# Minibinder design against inorganic triphosphatase

The target is inorganic triphosphatase from an unclassified Dolichocephalovirinae virus.

Target sequence: MSLEIERRFRLKTLPPESVLDAARKVKITQAYVQGTGDWITRIRQTSCALSRPRYHLTMKRPVEGSAFASHEIEFEIDGMTYLNLAIHHTKGACIEKTRWSIPHGDLTLEFDMFDHPALRHLMILEVELPDENHGINMPAWFAEAVDAEITGDQAYSNYALSKGIDEARRSQLRPS

Starting binder: RIREKIEKLLSADEDEYLSEEESIKILIEAAKEDLLEVFSVMLQFKRGQEMLAILQNSKKFAEVLREASQ

Predicted starting complex, target first:
Amino acid sequence: MSLEIERRFRLKTLPPESVLDAARKVKITQAYVQGTGDWITRIRQTSCALSRPRYHLTMKRPVEGSAFASHEIEFEIDGMTYLNLAIHHTKGACIEKTRWSIPHGDLTLEFDMFDHPALRHLMILEVELPDENHGINMPAWFAEAVDAEITGDQAYSNYALSKGIDEARRSQLRPS
Amino acid sequence: RIREKIEKLLSADEDEYLSEEESIKILIEAAKEDLLEVFSVMLQFKRGQEMLAILQNSKKFAEVLREASQ
Repeated sequence: MSLEIERRFRLKTLPPESVLDAARKVKITQAYVQGTGDWITRIRQTSCALSRPRYHLTMKRPVEGSAFASHEIEFEIDGMTYLNLAIHHTKGACIEKTRWSIPHGDLTLEFDMFDHPALRHLMILEVELPDENHGINMPAWFAEAVDAEITGDQAYSNYALSKGIDEARRSQLRPS
Repeated sequence: RIREKIEKLLSADEDEYLSEEESIKILIEAAKEDLLEVFSVMLQFKRGQEMLAILQNSKKFAEVLREASQ
């Protein structure tokens, strides 16, 4: 079991095109497995143009009293396991997003944009830290791009976003 | 039943802890009956969480997940 410590930011403008062009880019698809109590369990497919897809099953629980830290248990799984879990054991909308991994000093900044129309405006930057007190010397473009820090804001969790997509879809199907 | 199998595994004294292979055999049998219940029970207990963490890189446990997910 590992400890994941991260800070998260909502952006109002894109990172510079030159930064994004140099970054490693992956497509992420993920869904949530039900029935694991106070642990959030998800499956994730990660695809890159030059590599075979990779698949993970991840279990997370926030550390009590921390906005930054979560306990994490993660398994790499094969594509058949991913597919079977997705078909038989998940509920709610699937999250589809593109992630750019931007190296910066000893850190990696992960910039996410979402495919679903309801989330198309959302730009999130994440940075995993070695400890809660680690300083972040953000790149110069960050100050112009950042809108707010959203670390620990449950409304911006991928789990909450997946539920919001599901609710929006159900509203569109409702008779007037 | 699933709960009882997993609780038996988790309640062993420290000097009676099973090997990875022995633990996997018990988890395979339980997961074939109900995969999500296995995870649910294991995650409720600190020792269960620790055992899952040990199994993160187990190829044998990856095979359990594939078989049980069907």

Every structure and binding effect described here is a computer prediction, not a measurement.

## 1. L36->S

Let's talk about L36->S. It is predicted to hurt binding. In the binder's third helix, L36 rests against target V33 and H89, whereas serine only grazes Q34, G35 and H89. Binder S69 gains contact with target N84, but this apparently cannot replace the lost hydrophobic surface. The starting design remains the current lead.

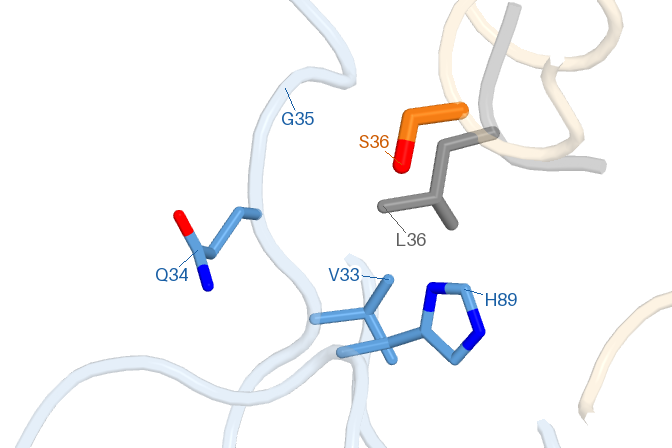
L36->S near target V33, Q34, G35 and H89, with the old side chain gray, the new one orange and target residues blue. Each close-up shows one of several predicted models, with close polar atoms joined by dashes; the discussion ignores those that don't recur across predictions.

## 2. S40->A

Bearing the S40->A substitution, the binder is predicted to bind more strongly. Both side chains at this third-helix position only brush target G35, so contacts do not explain the gain. Alanine may help by favoring the helix and removing a hydroxyl with no clear partner. This mutant becomes the current lead.

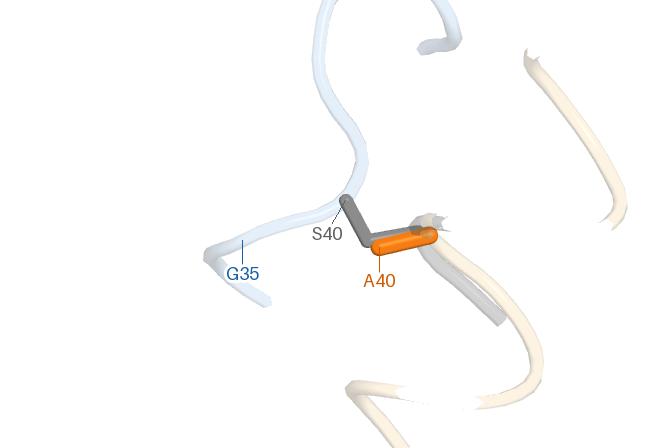
S40->A beside target G35.

## 3. Q44->E

With Q44->E, the binder is expected to hold the target less firmly. Neither residue at this third-helix position keeps in touch with the target. Elsewhere, binder L43 loses its backbone hydrogen bond to target W39, binder R66 its salt bridge to D78, and binder S69 its hydrogen bond to N84. The added negative charge may act indirectly, and it is not kept.

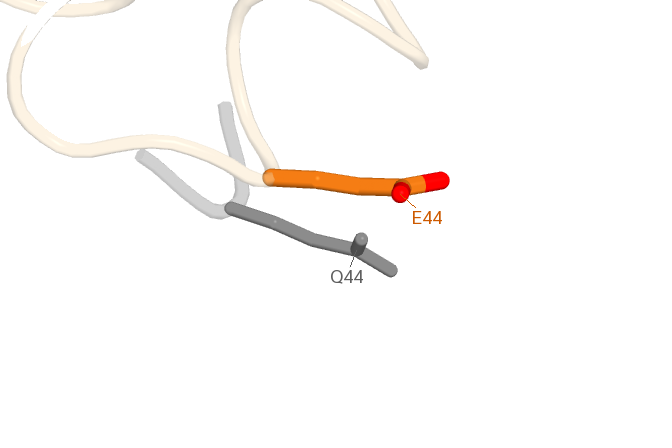
Q44->E, with no target residue near enough to draw.

## 4. L36->S

Consider L36->S, now alongside A40. It weakens predicted binding relative to the current lead. Leucine's close fit against target V33 and H89 gives way to glancing contact with V33, Q34, G35 and H89. In this pose, serine seems too short to do leucine's job, so L36 stays.

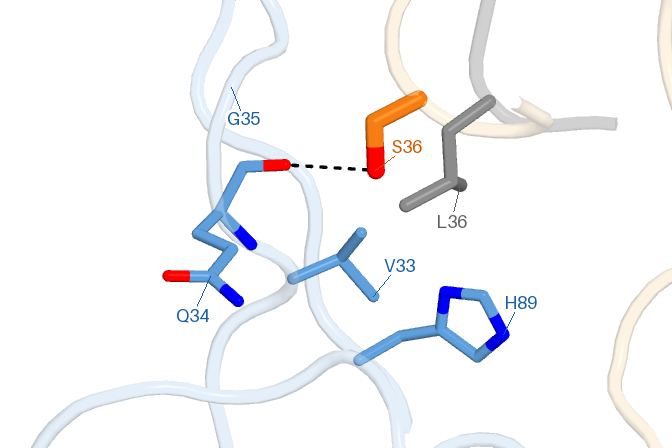
L36->S near target V33, Q34, G35 and H89.

## 5. Y17->R

The mutant bearing Y17->R binds less strongly in the model. Position 17 lies in a binder loop, and neither side chain engages the target. Binder L36, L55 and L65 gain contacts with target L85, F75 and I77, respectively, while the polar links lost with Q44->E disappear again. The contacts do not reveal how the loop causes this. Y17 is retained.

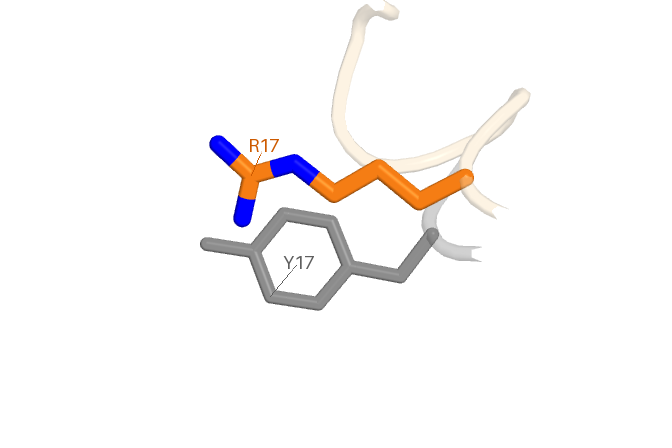
Y17->R, with no target residue within drawing range.

## 6. L55->F

With L55->F, the predicted hold on the target loosens. Leucine in the binder's fourth helix only skims target F75, and phenylalanine does no more. The larger ring gains no aromatic packing, and the contacts leave the decline unexplained. The current lead stands.

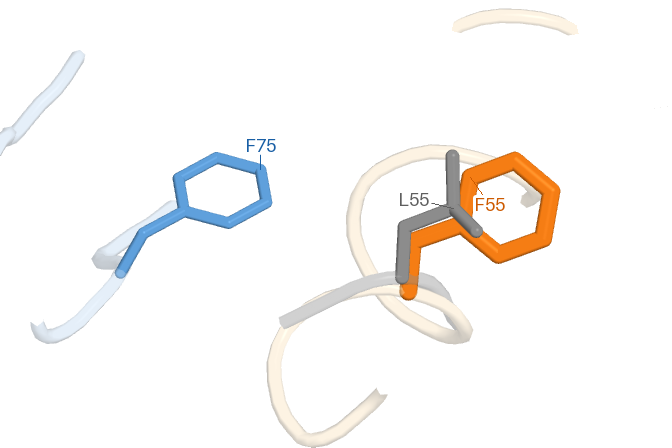
L55->F beside target F75.

## 7. L36->S/Q44->E

Let's turn to L36->S/Q44->E. The pair is predicted to hurt binding. Binder S36 forms a hydrogen bond to the backbone of target Q34 but gives up leucine's contacts with V33 and H89. Binder E44 finds no partner, and L43 comes away from target T36. Each substitution is also unfavorable alone, and the new hydrogen bond does not appear to offset the losses. Neither is kept.

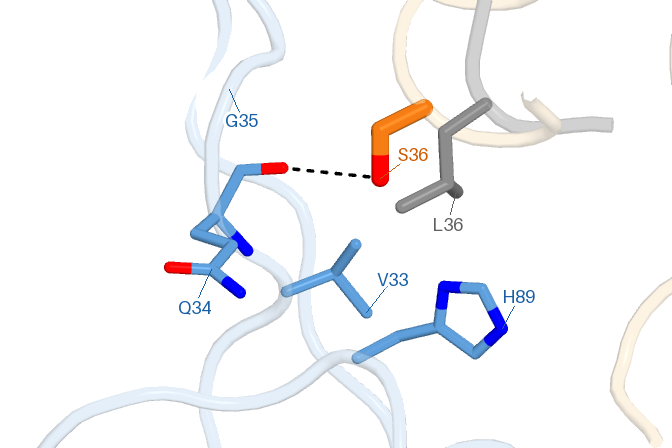
L36->S among target V33, Q34, G35 and H89.

## 8. L36->S/K46->E

Bearing L36->S/K46->E, the binder is predicted to bind far more strongly. The pose shifts: where binder L36 lay against target V33 and H89, S36 sits against T81 and L85 in a target helix. Binder L35 reaches T81, and binder F39 trades target M59 for I77 and T81. Binder L43 loses its side-chain contact with target T36 and its backbone bond to W39.

In the binder's fourth helix, K46 has no lasting partner, and E46 only grazes target T36. Since L36->S alone is unfavorable, the charge reversal evidently matters, but it is never tried alone and its contacts do not explain the gain. Plausibly, the pair favors a pose in which a small residue at 36 lets F39 settle into a hydrophobic patch. This mutant becomes the current lead.

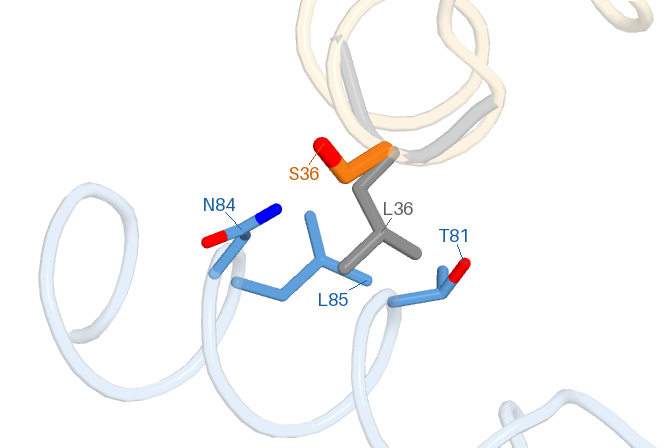
L36->S near target T81, N84 and L85, with the old binder superimposed on the new pose.

## 9. Q49->Y

With Q49->Y, the modelled hold is about as firm as before. Like glutamine, tyrosine in the binder's fourth helix hydrogen-bonds to the backbone of target T36 and lies against W39 and M59. Binder E46 gains a salt bridge to target R61 and binder A53 meets M1, while binder F39 loses L85. These changes may roughly cancel, and the current lead keeps Q49.

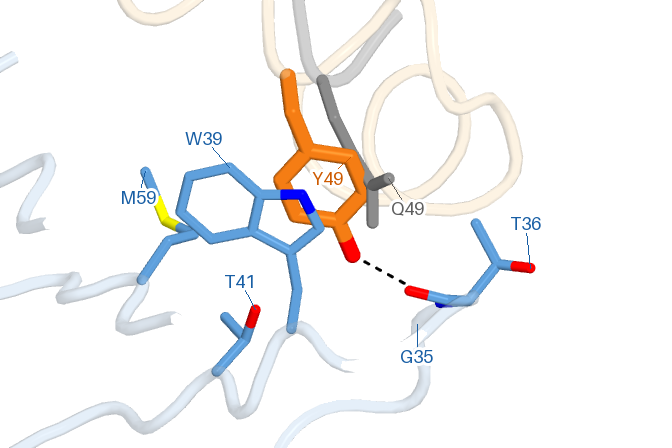
Q49->Y among target G35, T36, W39, T41 and M59.

## 10. F39->Y

Take F39->Y. It is predicted to hurt binding badly. From the binder's third helix, F39 nestles among target L57, F75, I77, T81 and L85, but tyrosine retains only F75 and T81. Binder L35 and L52 also lose T81 and F75, respectively, though binder N57 replaces Q56 in bonding to target M1 and binder A62 reaches F75. The added hydroxyl probably fits poorly in this largely nonpolar site. F39 stays.

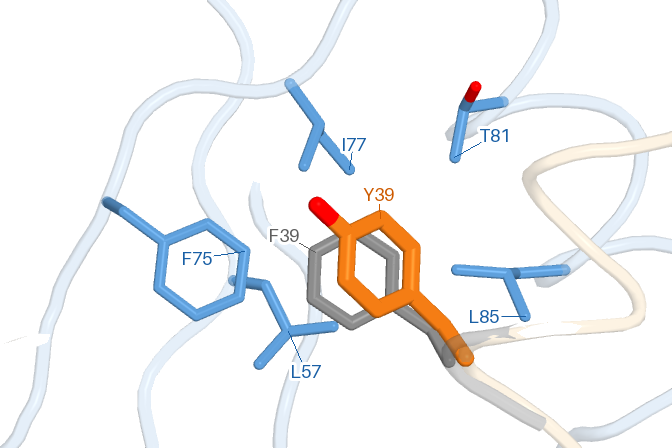
F39->Y among target L57, F75, I77, T81 and L85.

## 11. A40->V/L52->I

Carrying A40->V/L52->I, the binder is expected to bind far less strongly. In the current lead, A40 meets target H89, and L52 in the fourth helix covers target M59 and F75. The mutant cannot be placed reliably, so its contacts are unknown. Both new residues branch near the backbone, which could strain the helices or crowd the interface, but their effects cannot be separated. Neither is kept.

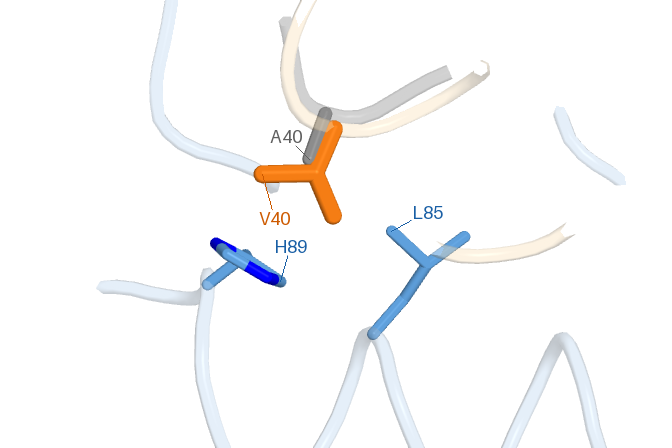
A40->V near target L85 and H89, with the mutant overlaid on the earlier pose.

## 12. S36->Q/L52->Y

With S36->Q/L52->Y, the computed hold is far weaker. Binder S36 fits against target T81 and L85, and binder L52 against M59 and F75, but the mutant has no dependable docked arrangement. Both replacements are larger, so crowding at either site is a possible cause. The current lead is unchanged.

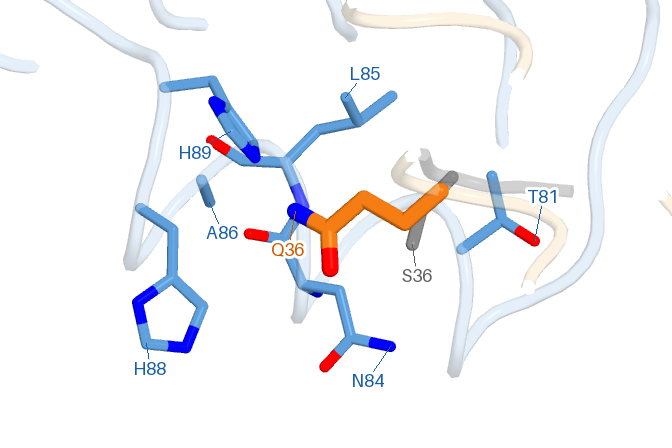
S36->Q near target T81, N84, L85, H88 and H89, with the mutant overlaid on the earlier pose.

## 13. F39->M/F61->V

Let's look at F39->M/F61->V. The pair sharply reduces predicted binding. Binder M39 keeps only target F75 from phenylalanine's patch, while V61 in the fifth helix still touches F75, as F61 does. Binder S36 loses T81, Q56 loses F75 and L43 loses its backbone bond to target T36, although binder N57 bonds to M1. Flexible methionine may fill the site less well than a ring, but the smaller valine could share the blame. Both phenylalanines stay.

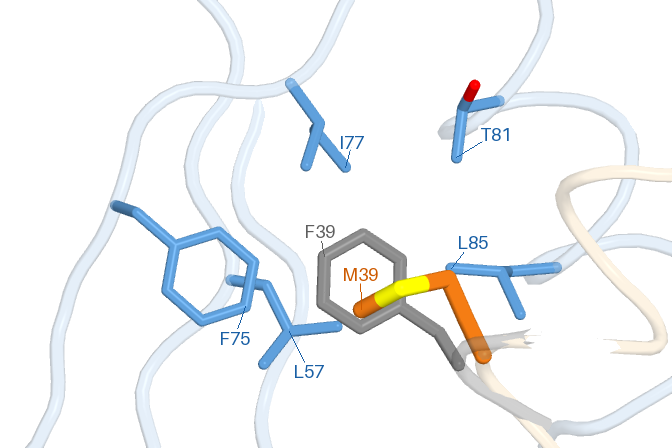
F39->M among target L57, F75, I77, T81 and L85.

## 14. F39->H/L55->I

Bearing F39->H/L55->I, the binder has much weaker predicted binding. No trustworthy complex emerges to compare with the current lead, where F39 fills the hydrophobic patch and L55 skims target F75. Histidine's smaller, polar ring probably suits that patch poorly, in keeping with the other replacements at 39, though isoleucine may contribute. Neither is carried forward.

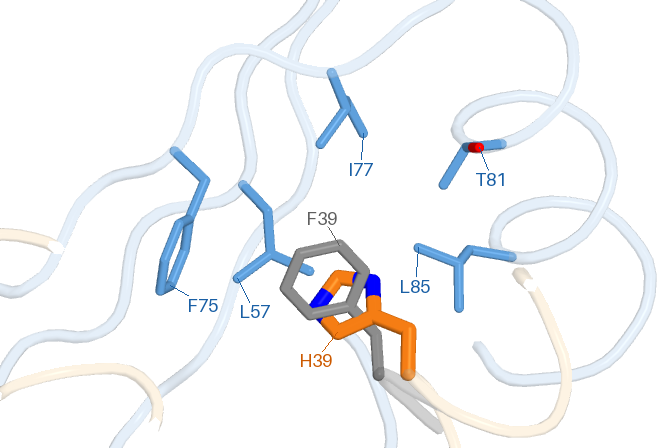
F39->H near target L57, F75, I77, T81 and L85, with the mutant overlaid on the earlier pose.

## 15. L35->T/Q44->H

With L35->T/Q44->H, the binder is predicted to hold the target far less firmly. In the third helix, L35 contacts target T81, whereas threonine meets L85 and H89. Binder Q44 brushes target T36, but histidine stays clear. Binder S36 loses L85, and F39 loses T81 and L85. The helix seems to sit differently, though neither substitution can be singled out. The current lead stands.

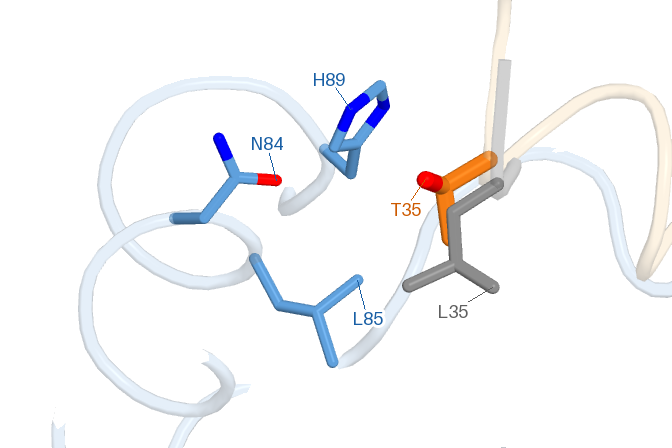
L35->T near target N84, L85 and H89, with the old binder superimposed on the new pose.

## What this target wants

The best design is mutant 8, which carries L36->S/S40->A/K46->E. It has a confidently modelled interface and far stronger predicted binding than the starting binder.

Final binder: RIREKIEKLLSADEDEYLSEEESIKILIEAAKEDLSEVFAVMLQFERGQEMLAILQNSKKFAEVLREASQ

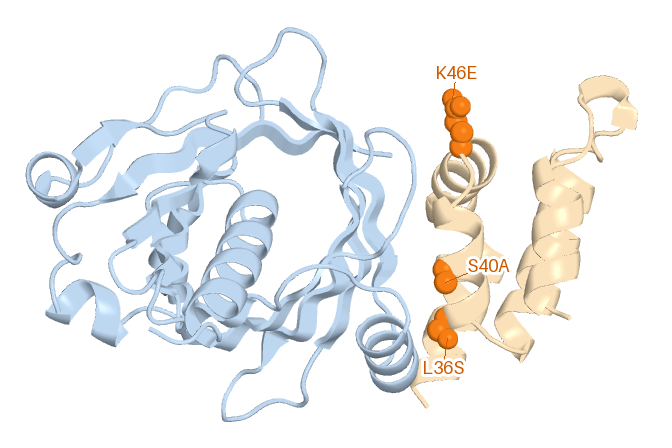
The final complex, with the target pale blue, the binder pale orange and side chains that differ from the start shown as orange spheres.

The predictions favor hydrophobic coverage of the target surface around F75. Phenylalanine at binder position 39 is the clearest preference, reaching target L57, F75, I77, T81 and L85. Binder L52, F61 and L65 also surround F75, while L43 covers target V33, T41 and M59. Against the target's helix, the favored arrangement is binder L35 beside small residues at 36 and 40, with serine at 36 favored only in the company of E46.

Hydrogen bonds to the target backbone complete the modelled interface: binder L43 and Q49 bond to T36, and Q56 to M1 and E74. Position 49 accepts glutamine or tyrosine, while L43, Q56 and L65 remain untested.

The predictions argue against adding polarity at binder position 39. More tentatively, since the evidence comes from paired substitutions, they disfavor threonine at 35, valine at 40 or 61, glutamine at 36, and isoleucine or tyrosine at 52. Positions with little target contact also need care, as Y17->R, Q44->E and L55->F each weaken predicted binding.